Substitutions in a minibinder designed against a DUF465 domain-containing protein

The target was a DUF465 domain-containing protein from Leptospirillum.

Target sequence: MDEIAKKRHEIEAMKSRHDALDTRLAELSRRGILTEEENREMTRIKWEKRDLKEKIVQGESRLEHSSGSA

Starting binder sequence: SAVERFLDARRKALPGLDRAVLERIAARIREAVRREGSLREQFEAILATIASDPEVGDLVFDAFDDMVDGDAFTPEEQIILYEATRRVYRPR

Predicted complex (target, then binder):
């Protein structure tokens, strides 16, 4: 198994998760007045998105450092 | 400098802030980073100063992704900023 291909797959999965969370956040934002549970969900989503983005940036930086675009 | 790049990113993300608020926050940020040497320490001090501010803290929290995702920061700086915001805004 190509180690670079495995890492790229993991990064793409994180990007897909990040995109799904963006969609959910947009849905909650459209509702206008939110319940306390919806507000807590929005905050949780923002933090999960940030955690994913950090890992995506770290992963892409490591791939660029170790092998370039191969 | 890290301070000026952060202030520029904040201005782009939050263009409607009152000038007096912007000037007050900039002064506090410059004071807070005076004692810090490393980029990581400077960004953490910046975010701690902002998070403690009742007028700006929540606004920056909500706009953080827009501020950091631009091309004003390198990937390494973005990682530092994401780590710092997690420490400052999401304490255990």
């Amino acid at each position: 198994m190509d180690e670079i291909a495995k890492k790229r797959h993991e990064i793409e999965a994180m990007k897909s998760r990040h995109d799904a969370l963006d969609t959910r956040l947009a849905e909650l934002s459209r509702r206008g007045i939110l319940t306390e549970e919806e507000n807590r969900e929005m905050t949780r989503i923002k933090w999960e998105k940030r955690d994913l983005k950090e890992k995506i940036v770290q992963g892409e930086s490591r791939l660029e450092h170790s092998s370039g675009s191969a | 400098s890290a301070v000026e790049r952060f202030l520029d990113a904040r201005r782009k993300a939050l263009p409607g802030l009152d000038r007096a608020v912007l000037e007050r926050i900039a002064a506090r940020i410059r004071e807070a980073v005076r004692r810090e040497g490393s980029l990581r320490e400077q960004f953490e001090a910046i975010l701690a100063t902002i998070a403690s501010d009742p007028e700006v803290g929540d606004l920056v929290f909500d706009a953080f992704d827009d501020m950091v995702d631009g091309d004003a920061f390198t990937p390494e700086e973005q990682i530092i900023l994401y780590e710092a915001t997690r420490r400052v805004y999401r304490p255990r």

All structures and binding effects described here were predicted by computation, and none is an experimental finding.

(1) R90W replaced the binder's Arg90, a loop residue that lay against target Trp47 and formed a salt bridge with target Asp51. The variant was predicted to bind worse, and the starting sequence remained the working design. No reliable binding mode emerged. Tryptophan cannot pair with a carboxylate as arginine does, so the lost charge was a plausible cause.

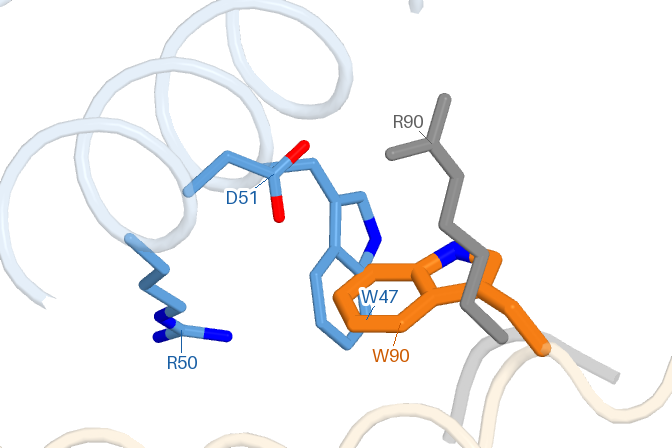
R90W overlaid on the earlier design's pose near target Trp47, Arg50 and Asp51, with the old side chain gray, the new one orange and target residues blue. The close-ups each come from a single predicted structure, whose polar contacts are dashed; some don't hold up in repeat predictions, and the text doesn't count them.

(2) F61Y added a hydroxyl to Phe61 in binder helix 4, which contacted target Trp47 and Arg50 and shared a backbone hydrogen bond with the latter. Computed binding went down, and the substitution was dropped. The complex could not be modelled with confidence; the longer ring side chain may have been difficult to accommodate.

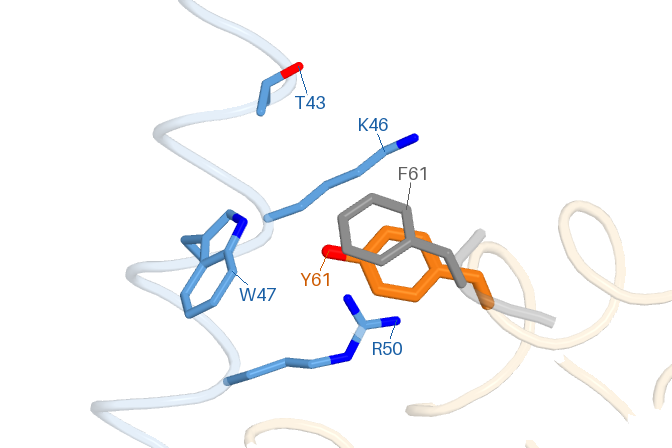
F61Y with target Thr43, Lys46, Trp47 and Arg50.

(3) A32P, I79A and R90G were combined. Binder Ala32, in helix 2, had no persistent target contact, Ile79, in helix 5, rested on target Val57 and Gln58, and Arg90 engaged target Trp47 and Asp51. The variant ranked worse and was discarded, having given no dependable pose. A helix-disrupting proline, reduced hydrophobic packing or the missing salt bridge could each have contributed.

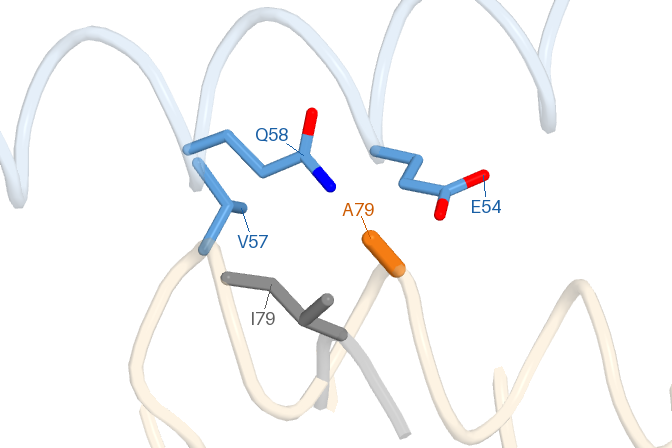
I79A overlaid on the earlier design's pose, with target Glu54, Val57 and Gln58.

(4) A2L enlarged Ala2 in binder helix 1, which had no lasting contact with the target. Predicted binding was essentially unchanged, and the substitution was not kept. Leucine likewise stayed clear of the target, consistent with a position outside the interface.

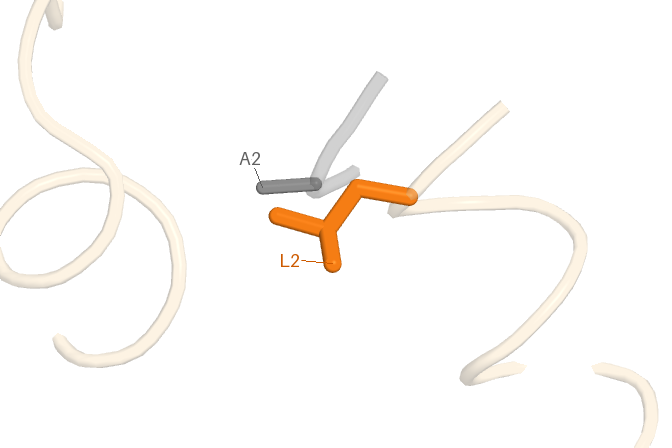
A2L, with no target residue close enough to be drawn.

(5) E83Q neutralized Glu83 in binder helix 5, whose negative charge sat close to that of target Glu54. The substitution was predicted to boost binding and entered the working design. Gln83 lay against Glu54 and hydrogen-bonded to it, while binder Asp65 gained packing with target Arg50 and binder Tyr82 lost its contact with Glu54. An amide of similar size probably turned a repulsion into a favorable polar interaction.

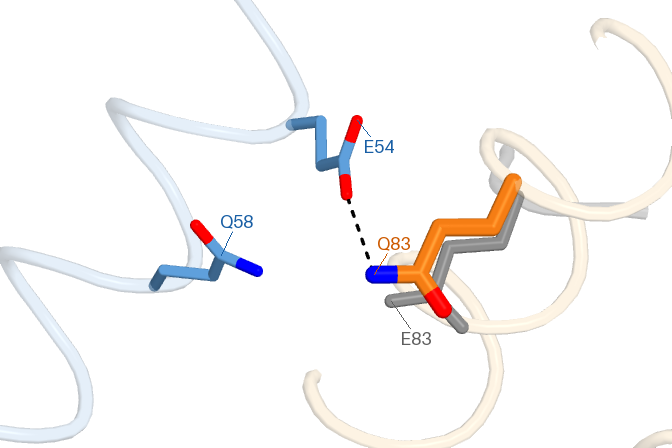
E83Q with target Glu54 and Gln58.

(6) D69W altered Asp69 in binder helix 4, which had formed a salt bridge with target Lys53 in the starting design but now only grazed it. Computed binding fell sharply, so aspartate was retained. No trustworthy pose was obtained. Such a light contact did not explain the size of the drop, although the ring's bulk or the loss of negative charge near a basic patch may have mattered.

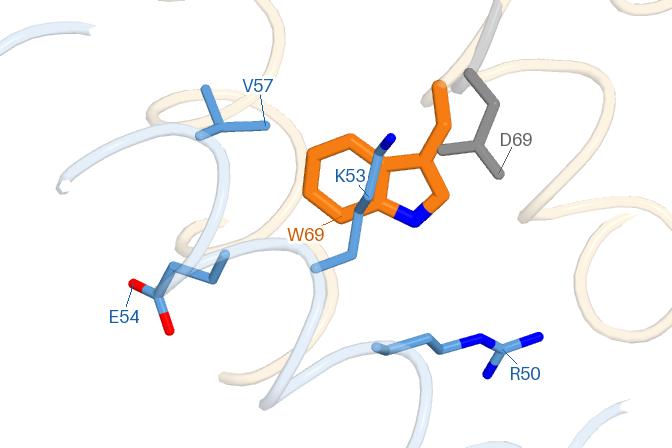
D69W with target Arg50, Lys53, Glu54 and Val57.

(7) P91G replaced Pro91, a loop residue near the binder's C-terminus with no consistent target contact. The variant ranked about level with the working design and was not adopted. Gly91 also made no regular contact, while binder Asp65 exchanged its packing on target Arg50 for a salt bridge with target Lys49. The added flexibility appeared to matter little.

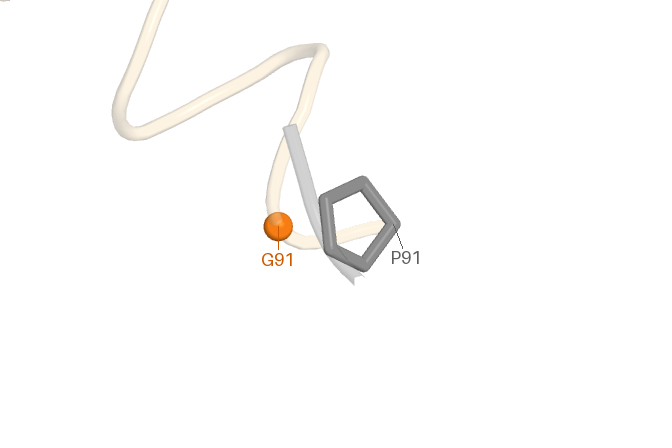
P91G, with no target residue near enough to be shown.

(8) D69F put phenylalanine in place of binder Asp69, which lay at the margin of contact with target Lys53. The variant was predicted to bind far worse and was set aside. As with tryptophan, the binder could not be placed reliably. Together, these variants suggested that the position needed a small or acidic side chain, without distinguishing size from charge.

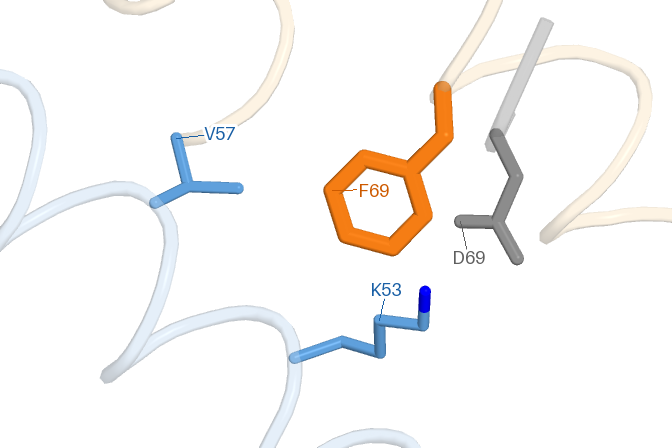
D69F with target Lys53 and Val57.

(9) Y82W enlarged Tyr82 in binder helix 5, which lay across target Arg50 and Lys53. The substitution was predicted to diminish binding and was not carried forward. Trp82 kept those contacts and also reached target Glu54 and Val57, while binder Asp65 lost its packing on Arg50 and paired with target Lys49. The wider contact did not explain the decline; tyrosine's shape or hydroxyl may have suited this charged surface better.

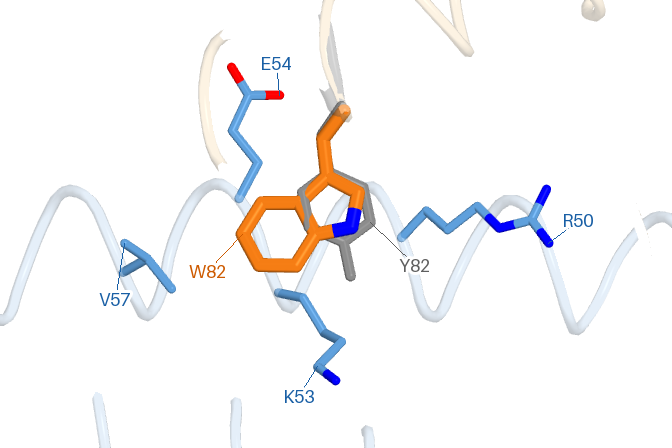
Y82W with target Arg50, Lys53, Glu54 and Val57.

(10) F61Y, D65L and Q83A were introduced together. Binder Phe61 contacted target Thr43, Trp47 and Arg50, Asp65 lay against Arg50 in a salt bridge, and Gln83 hydrogen-bonded to target Glu54. Computed binding dropped steeply, and none was retained. The binder shifted, leaving Tyr61 and Ala83 without stable contacts and Leu65 against Trp47. Binder Asp66, Asp69 and Gln78 formed new polar links to target Lys46, Arg50 and Lys53, respectively, whereas binder Asp62, Phe64 and Ile79 lost their respective contacts with target Lys46, Arg50 and Gln58. Removing polar partners probably helped unsettle the pose, although F61Y had also been unfavorable alone.

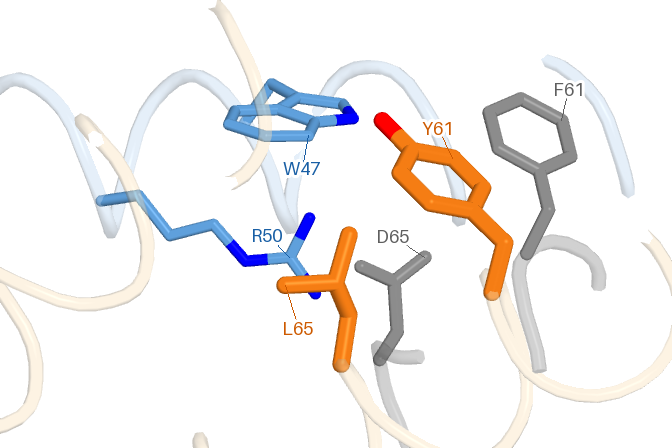
F61Y and D65L with target Trp47 and Arg50, the old binder overlaid on the new pose.

(11) F61N substituted a small amide for binder Phe61, whose ring lay against target Thr43, Trp47 and Arg50. The variant was predicted to bind better and became the working design. Asn61 gave up the ring's packing but kept the backbone hydrogen bond with Arg50 and added another hydrogen bond to that residue; binder Tyr82 also regained contact with target Glu54. Given the result with tyrosine, the site seemed to favor a compact hydrogen-bonding group rather than polarity alone.

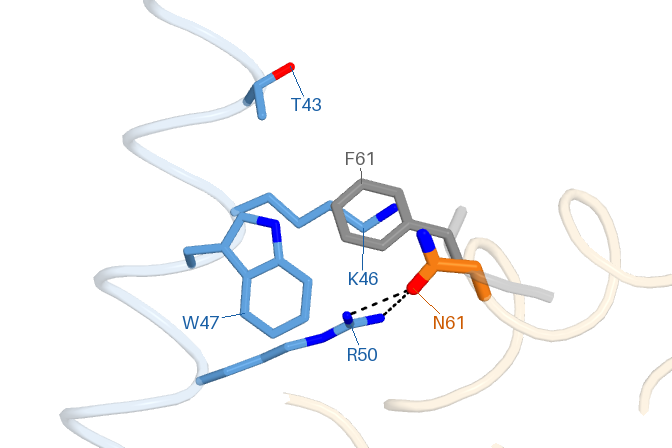
F61N with target Thr43, Lys46, Trp47 and Arg50.

(12) I80L, T85V and P91G were applied jointly. In binder helix 5, Ile80 made no sustained target contact and Thr85 rested on target Trp47, which the loop residue Pro91 only brushed. Computed binding went up, and all three joined the working design. Val85 touched both Trp47 and target Arg50, whereas Leu80 and Gly91 stayed off the target. Exchanging threonine's hydroxyl for a methyl may have improved nonpolar packing, and P91G alone had earlier been neutral, but the effects of T85V and I80L were not separated.

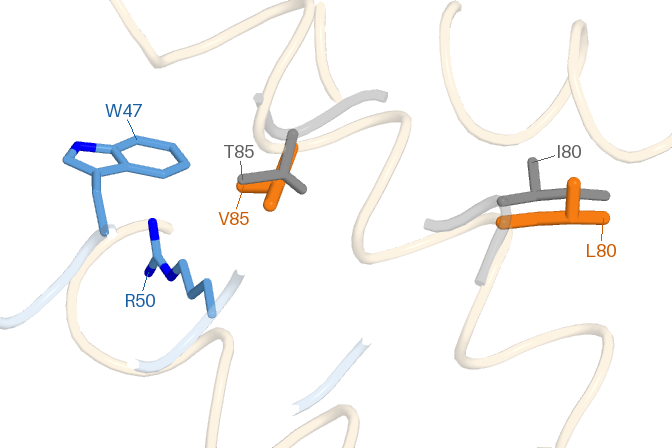
T85V and I80L with target Trp47 and Arg50.

(13) M67I changed Met67, a residue of binder helix 4 without regular target contact. Computed binding stayed about the same, and methionine was kept. Ile67 did not engage the target either, although binder Asp65 ceased to pack against target Arg50. The position apparently tolerated either hydrophobic side chain.

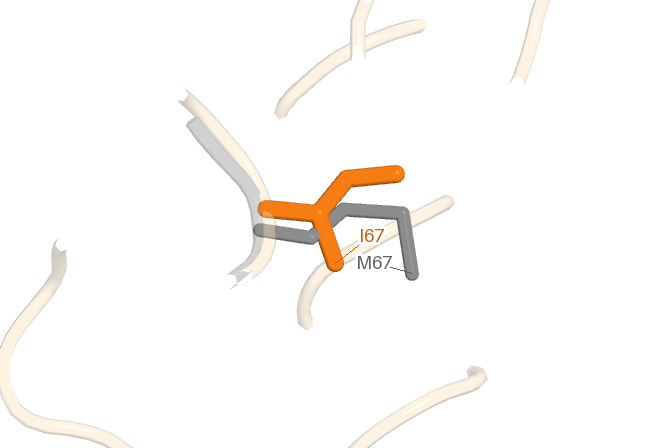
M67I, with no target residue within drawing range.

(14) Y89A shortened Tyr89 in binder helix 5, which lay against target Trp47. The substitution was predicted to diminish binding greatly and was rejected. Ala89 still touched Trp47, but binder Val85 lost contact with target Arg50, and binder Arg90 lost both its Trp47 contact and its salt bridge with target Asp51. The tyrosine ring probably both covered Trp47 and held neighboring binder residues in position.

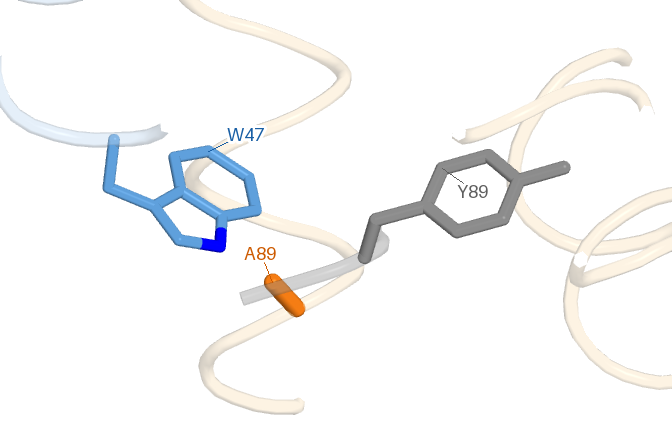
Y89A with target Trp47.

(15) E76N removed the charge of Glu76 in binder helix 5, which made only marginal contact with target Ser61. The ranking hardly moved, and the working design was left as it was. Asn76 had no persistent target contact, suggesting that this edge of the interface contributed little.

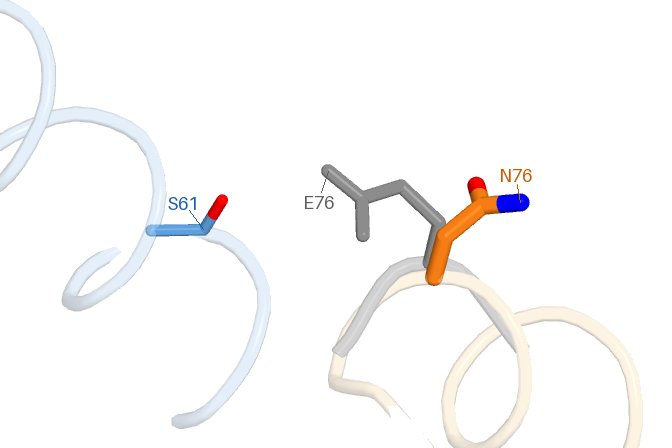
E76N with target Ser61.

(16) V85F placed an aromatic ring at binder Val85, which sat against target Trp47 and Arg50. The variant ranked far worse, and valine stayed. Phe85 touched the same residues, but binder Phe64 lost contact with Arg50. A space that had accepted threonine and valine was probably too tight for phenylalanine.

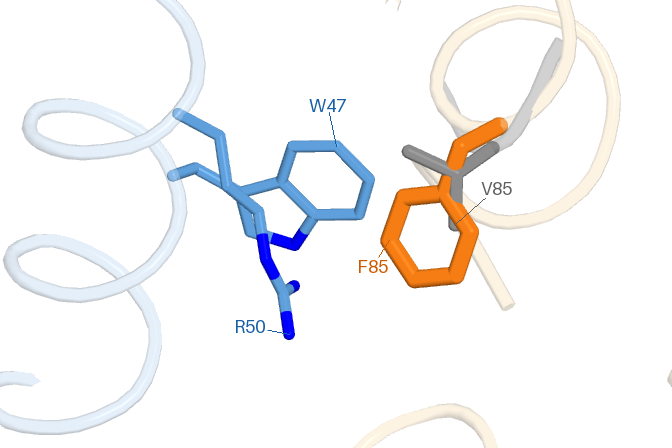
V85F with target Trp47 and Arg50.

(17) F64W enlarged Phe64 in binder helix 4, which rested on target Arg50. Predicted binding went down, so the substitution was not taken up. Trp64 maintained that contact, but neighboring binder Asp65 no longer packed against Arg50. The larger ring may have disturbed the fit around this arginine.

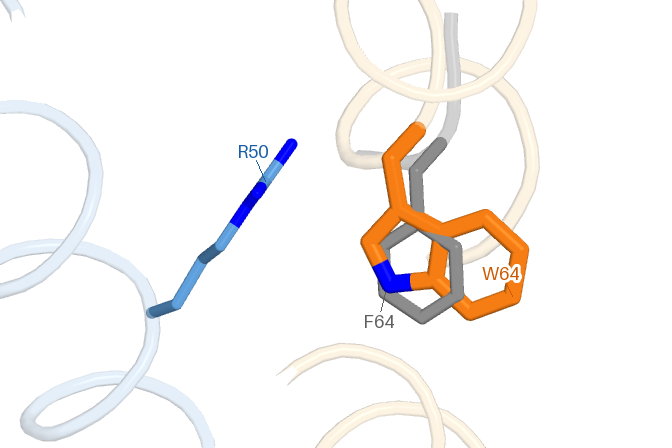
F64W with target Arg50.

The best design overall was variant 12, which carried F61N, I80L, E83Q, T85V and P91G. It was predicted to bind far better than the starting design, and its interface was modelled with confidence.

Final binder sequence: SAVERFLDARRKALPGLDRAVLERIAARIREAVRREGSLREQFEAILATIASDPEVGDLVNDAFDDMVDGDAFTPEEQILLYQAVRRVYRGR

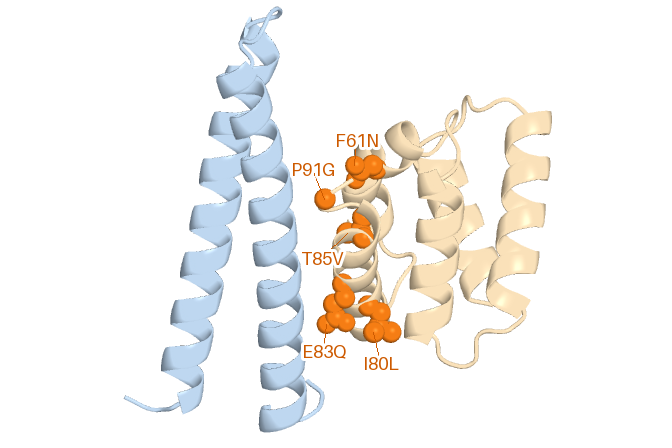
The whole final complex, with the target pale blue, the binder pale orange and side chains that differ from the start as orange spheres.

The predictions favored a binder that surrounded Trp47 and Arg50 on the target's helical face and complemented the nearby acids. Target Trp47 was covered by the aromatic Tyr89, the small nonpolar Val85 and Arg90. Target Arg50 was met by a compact hydrogen-bonding Asn61, an acidic Asp65 and packing from Phe64, Tyr82 and Val85. Target Asp51 and Glu54 were matched by positive charge, with binder Arg86 pairing with both and Arg90 with Asp51, and by the neutral amide of Gln83 beside Glu54. Binder Ile79 supplied hydrophobic contact with target Val57 and Gln58, though it was never varied alone.

The predictions disfavored an acid at binder position 83, aromatic rings at 69 and 85, tyrosine at 61, tryptophan at 64, 82 or 90, and loss of the ring at 89. The substitutions tried singly at binder positions 2, 67, 76 and 91 made little difference. Overall, matched charges and closely fitting side chains were favored over added bulk.